Biochemist: A tyrosine sits on a loop beside the strands of this site on our target, the ApaG protein of Sediminitomix flava.

The target sequence is: MYSSLCYQYYISTYTILANISEKNKNHQIENTISIKYSVETILTKLCNMVSAITNGVKVSVRAEYQPSYSDDKNQHHVFTYHIFIENNSEYTVQLLKRKWDISDSNGFQKVVAGEGVVGQQPTIEPGEGYQYVSGCNLRTNMGQMKGFYVMERMLDGHQFEVEIPAFNLIAPFKFN

The starting design, a 63-residue minibinder, is: QARALRRRIEELMRMLQRSGMSDSQKERVERLREKLKNASLEEMQIIRAILIAMFQENGIDVP

Here is the predicted structure of the unmutated complex.
């Protein structure tokens, strides 16, 4: 419930700020950025969002259980996770690869690795961000995901791993 | 954009169908098609994420 509301506020606010920033290229751009940071702080406190920073690249994750797309009777629990990547380094970086370690509370574990995210290899300039939503299914109502991205600095081609902080996948309606 | 996301979702559904679907997945995809008809942009992002998870169930990378 809180996750759904926080997600809605975050997306709506970010979209509004992006549109205002595009229309206004002067003094008001700094005010828009300040409002964005304030909203992000509030959303982090209200949402169960976890973050990690690697070489100035911040990765934040919020997971949400999707009850209307899940079927507990058939042990099919659907989760979405929203990724927010913010490049606070001085370098333009490109996301090249991802690796996920997925754990289900029944002991099942899976590794998902590949090129890009959601079919993209975004280039993220200093001060910019990139966000996407993806999904994970579990047989139980509890699990965990963690991993890393491989990113490349466009200036010199240096590749480095960016931590994806571990986050829990928990259905809010526990069945005892 | 909403139109581009809808086209991507339909493409993912076609690719998943060609790769092979379980009976459970076929039923879930049909329910997703129904929800897609009047889906908001946010709902379309959820639908796409669920389809991506189905590729992962099948051990197939999403292009």
């Amino acid at each position: 419930m809180y996750s759904s509301l926080c997600y809605q506020y975050y997306i709506s606010t970010y979209t509004i700020l992006a549109n205002i920033s595009e229309k206004n290229k002067n003094h008001q751009i700094e005010n828009t950025i300040s409002i964005k940071y304030s909203v992000e702080t509030i959303l982090t406190k209200l949402c169960n969002m976890v973050s990690a920073i690697t070489n100035g690249v911040k990765v934040s994750v919020r997971a949400e259980y999707q009850p209307s797309y899940s079927d507990d009777k058939n042990q099919h629990h659907v989760f979405t996770y929203h990724i927010f990547i913010e490049n606070n380094s001085e370098y333009t970086v490109q996301l090249l690869k991802r690796k996920w370690d997925i754990s289900d509370s029944n002991g099942f574990q899976k590794v998902v690795a590949g090129e890009g995210v959601v079919g993209q290899q975004p280039t993220i300039e200093p001060g910019e961000g990139y966000q996407y939503v993806s999904g994970c299914n579990l047989r139980t109502n509890m699990g965990q995901m963690k991993g890393f991205y491989v990113m490349e600095r466009m200036l010199d081609g240096h590749q480095f791993e960016v931590e994806i902080p571990a986050f829990n996948l928990i259905a809010p309606f526990k069945f005892n | 954009q909403a139109r581009a996301l809808r086209r991507r979702i339909e493409e993912l559904m076609r690719m998943l169908q060609r790769s092979g679907m379980s009976d459970s997945q076929k039923e879930r995809v049909e329910r997703l098609r129904e929800k897609l008809k009047n889906a908001s942009l946010e709902e379309m992002q959820i639908i796409r994420a669920i389809l991506i998870a189905m590729f992962q169930e099948n051990g197939i990378d999403v292009p």

Structural biologist: That is Tyr69, which meets the binder's Leu32 and Lys35 from helix 2, and Ile46 and Ile50 from helix 3. Helix 3 also lies against the target's strands. Residues we number above 63 are the target's, and the rest are the binder's. All structures and binding effects here come from computation, not measurement.

Biochemist: Is the first candidate, E42L/D61Q, a predicted gain, loss or neutral change?

Structural biologist: A large loss. In helix 3, Leu42 grazes target His82, where glutamate had no steady partner. Loop residue 61 remains marginal, and binder Gln56 loses its backbone hydrogen bond to target Lys110. Neither mutation can be blamed alone.

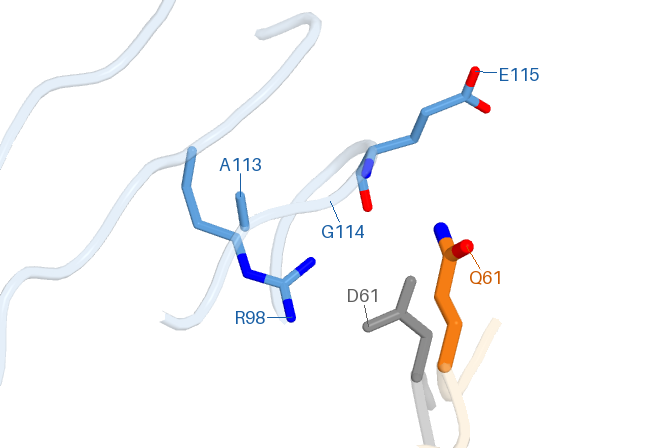
D61Q near target Arg98, Ala113, Gly114 and Glu115, with the old side chain gray, the new orange and the target's residues blue. In every panel, a dashed line is a polar contact in that particular model; the text follows the consensus of the predictions, so the two can differ.

Biochemist: Relative to the running best, is R8E tighter or looser?

Structural biologist: Looser, as modelled. Neither side chain at this helix 1 position steadily touches the target. Binder Ala53 loses contact with target Gly135, but the contacts offer no clear explanation.

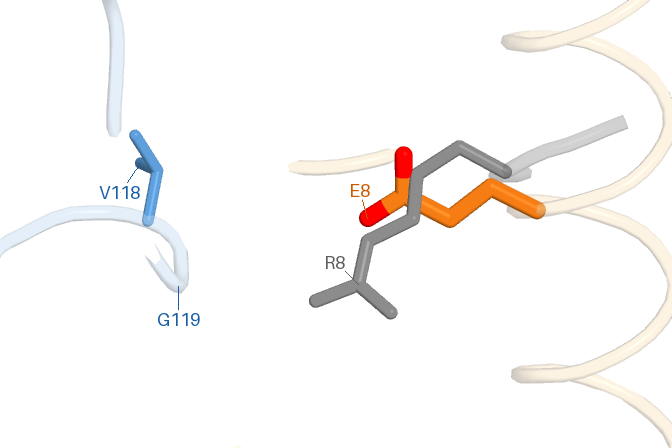
R8E with target Val118 and Gly119.

Biochemist: Does L32G/A53Y show enhanced affinity?

Structural biologist: No, predicted affinity is diminished. Gly32 gives up most contact with target Tyr69. Tyr53 keeps alanine's contacts with target Gly135 and Cys136 and hydrogen-bonds to Asn137, but the pose shifts and binder Glu57 loses its own bond there. Glycine may weaken the helix, or tyrosine may crowd the interface.

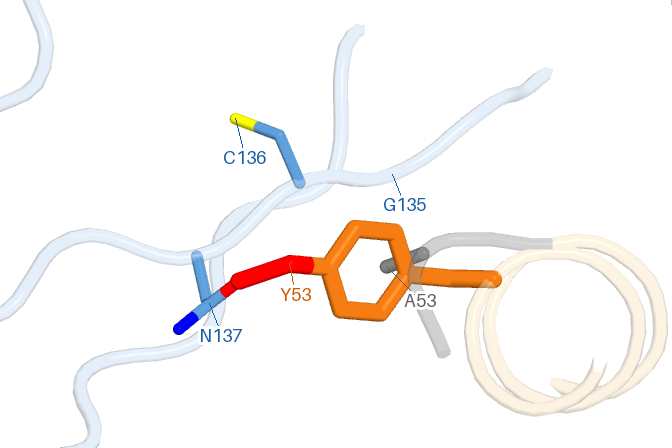
A53Y with target Gly135, Cys136 and Asn137.

Biochemist: Would I50L bind less well than the running best?

Structural biologist: Yes, less well in the prediction. Both side chains rest against target Tyr69 and Val78, so the contacts don't explain it. Their different branching may alter the fit.

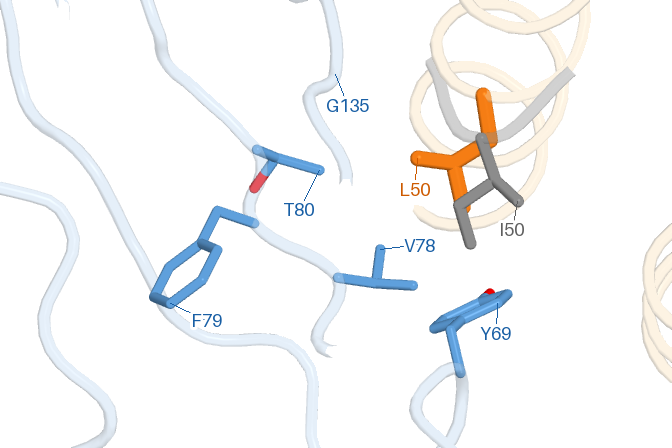
I50L with target Tyr69, Val78 and Thr80.

Biochemist: Can A53D be regarded as beneficial?

Structural biologist: No, it is predicted to be detrimental. Aspartate trades packing against target Gly135 and Cys136 for a salt bridge to Lys110 and a hydrogen bond to Asn137. These may not repay the cost of stripping water from a charge. Binder Glu42 also ends up near the like-charged target Glu64.

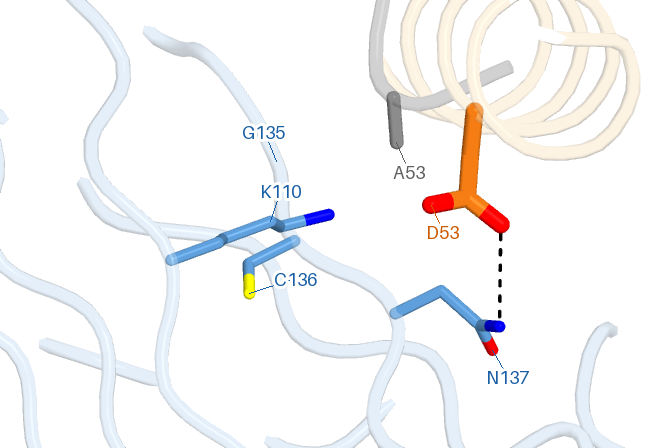
A53D with target Lys110, Gly135, Cys136 and Asn137.

Biochemist: Is binding preserved with A53H?

Structural biologist: No, computed binding is reduced. Histidine also bonds to target Asn137 and leaves Gly135 and Cys136, while binder Ala49 loses Val133. I infer that a small residue lets helix 3 sit close to this strand.

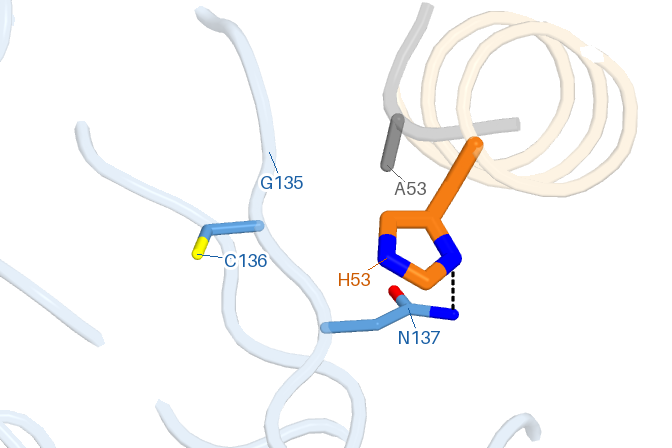
A53H with target Gly135, Cys136 and Asn137.

Biochemist: How would you label L32Q: gain, loss or neutral?

Structural biologist: Neutral, by prediction. Glutamine lies against target Tyr69 as leucine did. In a shifted pose, target Lys110 loses its bond to binder Gln56 but gains a salt bridge with Asp61, perhaps an even trade. The starting design remains the running best.

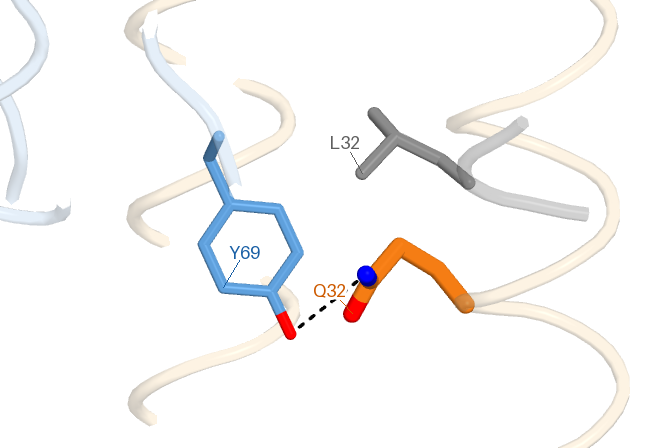
L32Q with target Tyr69.

Biochemist: Does I52K make a tighter or a looser binder?

Structural biologist: Far looser, in the model. Ile52 in helix 3 makes a hydrophobic contact with target Val118. A charge may be unwelcome there, but this candidate can't be placed reliably, so its contacts are unknown.

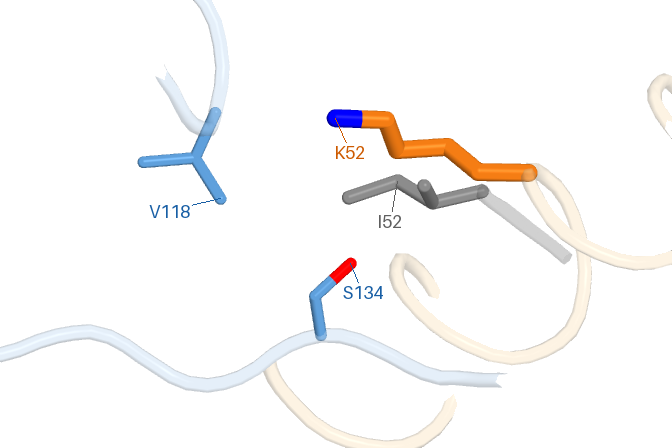
I52K with target Val118 and Ser134.

Biochemist: Is affinity enhanced by R31K?

Structural biologist: Yes, predicted affinity is enhanced. Arg31 in helix 2 had no steady partner, whereas lysine just reaches target Asp71, possibly with some charge attraction. Binder Asp61 also gains a hydrogen bond to the backbone of target Glu115. This becomes the running best.

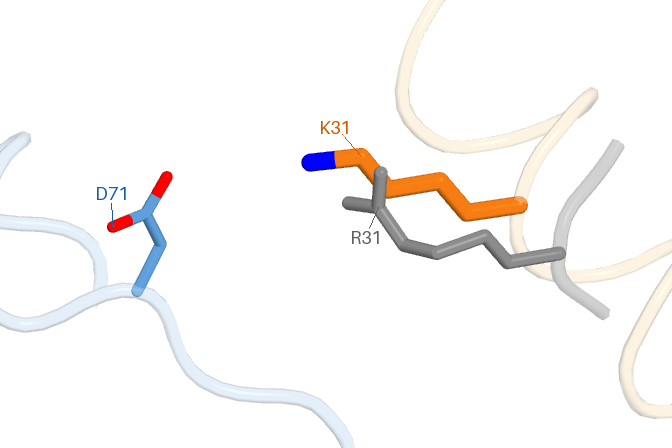
R31K with target Asp71.

Biochemist: Would adding L32A make it bind less well?

Structural biologist: No, it is expected to bind better. Alanine only brushes target Tyr69, and the pose shifts. Binder Arg28 leaves target His76 to hydrogen-bond with the Tyr69 backbone, while Ser24 bonds to target Asp71. Trimming leucine may let helix 2 settle along this loop. The mutation is carried forward.

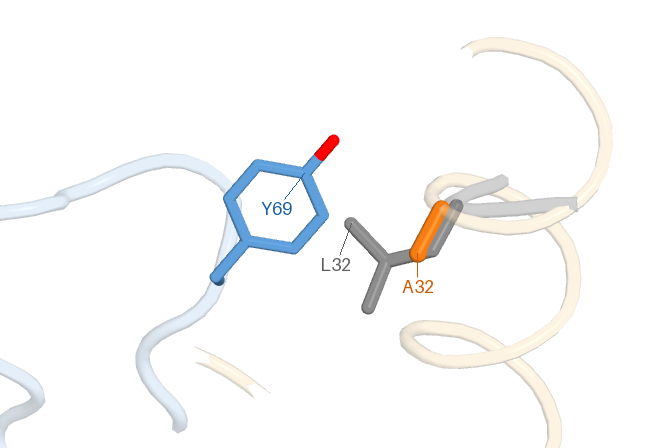
L32A with target Tyr69, the old binder laid onto the new pose.

Biochemist: Is I50F beneficial for engaging the target?

Structural biologist: No, it is inconsequential in the prediction. Phenylalanine contacts target Tyr69 just as isoleucine does, while nearby contacts are both gained and lost. The ring seems to fit without adding much, so Ile50 stays.

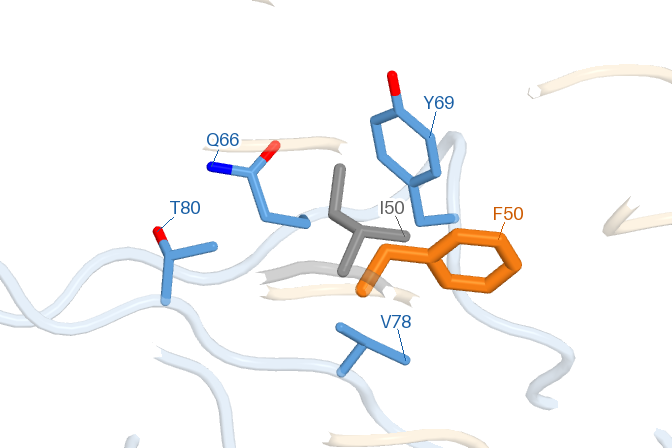
I50F with target Gln66, Tyr69, Val78 and Thr80.

Biochemist: Does M54L/P63Q preserve binding?

Structural biologist: Predicted binding is preserved and improved. Residue 54 in helix 3 makes only light contact either way. At the tail, proline merely skimmed the target, but Gln63 hydrogen-bonds to Arg98 and the backbones of Glu115, Val118 and Gly119. An amide both donates and accepts bonds, which should suit exposed backbone, though no candidate separates the two mutations. Both join the running best.

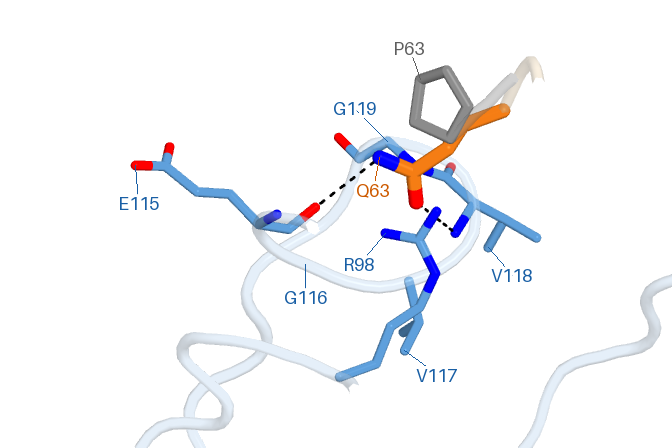
P63Q with target Arg98 and Glu115 through Gly119.

Biochemist: Is A49Y/I52H a gain, a loss or neutral?

Structural biologist: A large computed loss. Ala49 in helix 3 nestles against target Thr80, Val133 and Ser134, whereas tyrosine stretches from Ser134 to Asn137. His52 loses isoleucine's light contacts. The pose shifts, breaking the bonds from binder Ser24 and Arg28 to the target loop. Bulk at 49 may be responsible, but histidine could contribute.

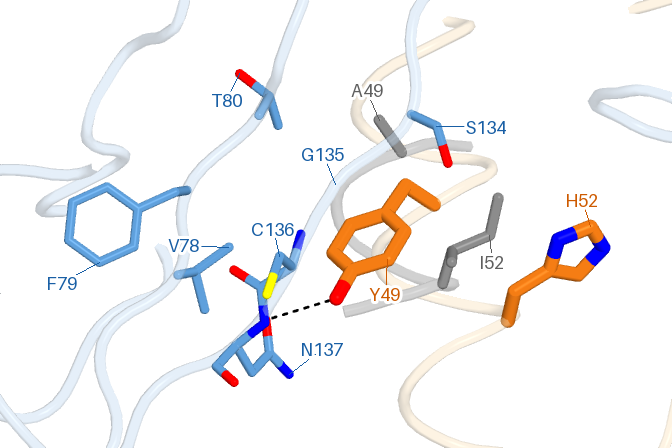
A49Y/I52H with target Val78, Thr80 and Ser134 through Asn137.

Biochemist: Is Q45F/I52V tighter or looser than the running best?

Structural biologist: Looser, as predicted. Phe45 in helix 3 keeps glutamine's contact with target Val133, while the shorter Val52 no longer reaches Val118. Binder Ile46 loses target His82, and Glu57 its bond to Asn137. Either mutation could be the cause.

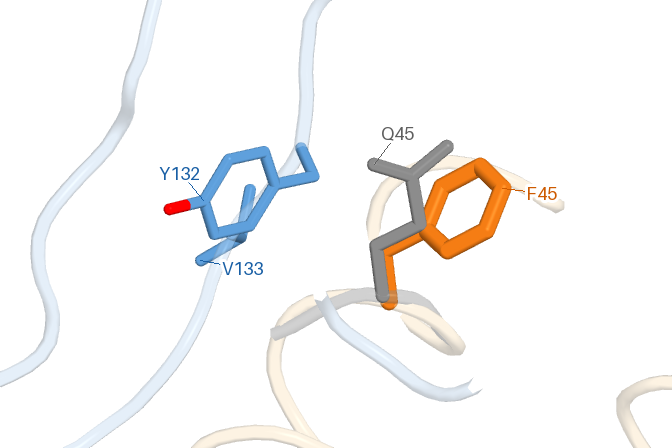
Q45F with target Tyr132 and Val133.

Biochemist: Does A49Q enhance affinity?

Structural biologist: No, modelled affinity is greatly diminished. Glutamine abandons target Thr80, Val133 and Ser134 and hydrogen-bonds to Gly135 and Asn137 in a different pose. As a lone mutation, it suggests more directly that the running best's pose leaves little room at 49.

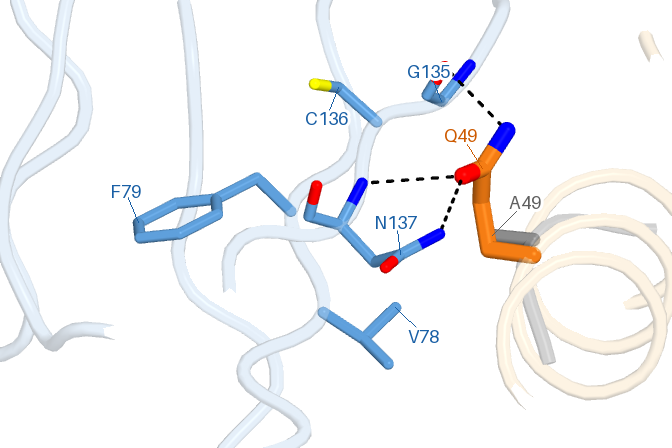
A49Q with target Val78 and Gly135 through Asn137, the old binder laid onto the new pose.

Biochemist: Would Q45F/E57H bind less well?

Structural biologist: Yes, far less well, by prediction. His57 in helix 3 keeps glutamate's bond to target Asn137 and adds one to His76. But Phe45 scarcely reaches target Val133, and binder Ile46, Ala53 and Gln56 lose His82, Val78 and Cys136 respectively. The pair seems to loosen the packing along this helix.

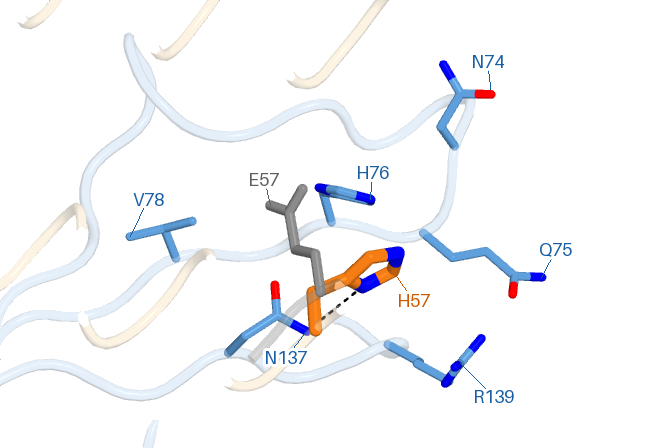
E57H with target His76, Val78, Asn137 and Arg139.

Biochemist: Can R28V be considered beneficial?

Structural biologist: No, its computed effect is detrimental. Arg28 bonds to the target's Tyr69 backbone and lies along Tyr69 and Ser70. Valine's short side chain cannot hydrogen-bond and only grazes Tyr69 and His76. Binder Ser24 also loses its bond to Asp71, so arginine probably helps anchor helix 2.

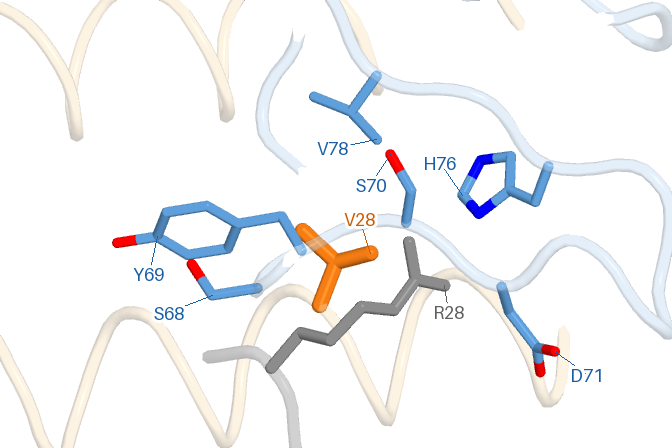
R28V with target Ser68 through Asp71 and His76.

Biochemist: Which design is best overall?

Structural biologist: R31K/L32A/M54L/P63Q, which is predicted to bind far better than the start and has a confidently modelled interface.

Its sequence is: QARALRRRIEELMRMLQRSGMSDSQKERVEKAREKLKNASLEEMQIIRAILIALFQENGIDVQ

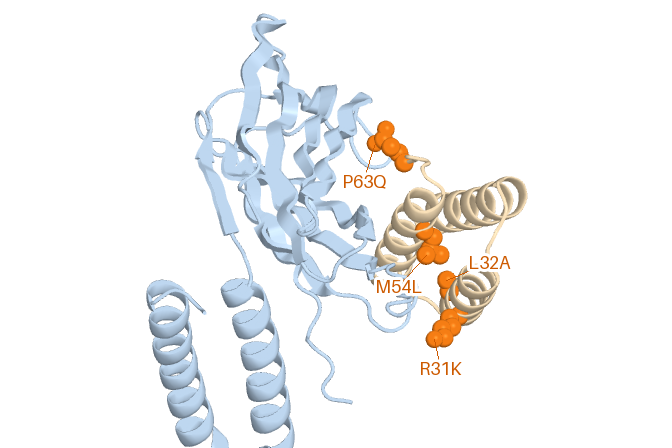
The whole final complex, target pale blue and binder pale orange, with side chains that differ from the start as orange spheres.

Biochemist: What does this target want from a binder?

Structural biologist: The predictions favor a helix lying close against the strands, with polar anchors around it. On helix 3, that means small alanines at 49 and 53 facing target Val133 through Cys136, with hydrophobic Ile46 on His82 and Ile50 on Tyr69. Phenylalanine is tolerated at 50, whereas leucine does worse in the starting design. Binder Gln56 and Glu57 supply hydrogen bonds at target Asn137.

Along the target's Tyr69 loop, they favor hydrogen-bonding side chains in Ser24, Arg28 and Lys31, beside a small Ala32. At the tail, the favored design pairs Asp61 with target Lys110 and offers Gln63's amide to Arg98 and nearby backbone, though that glutamine is only seen together with Leu54.

They disfavor larger residues at 49 or 53, lysine at 52 and valine at 28. Every candidate enlarging either alanine gains a hydrogen bond to target Asn137 yet fares worse, so close fit appears to matter more there than an extra bond.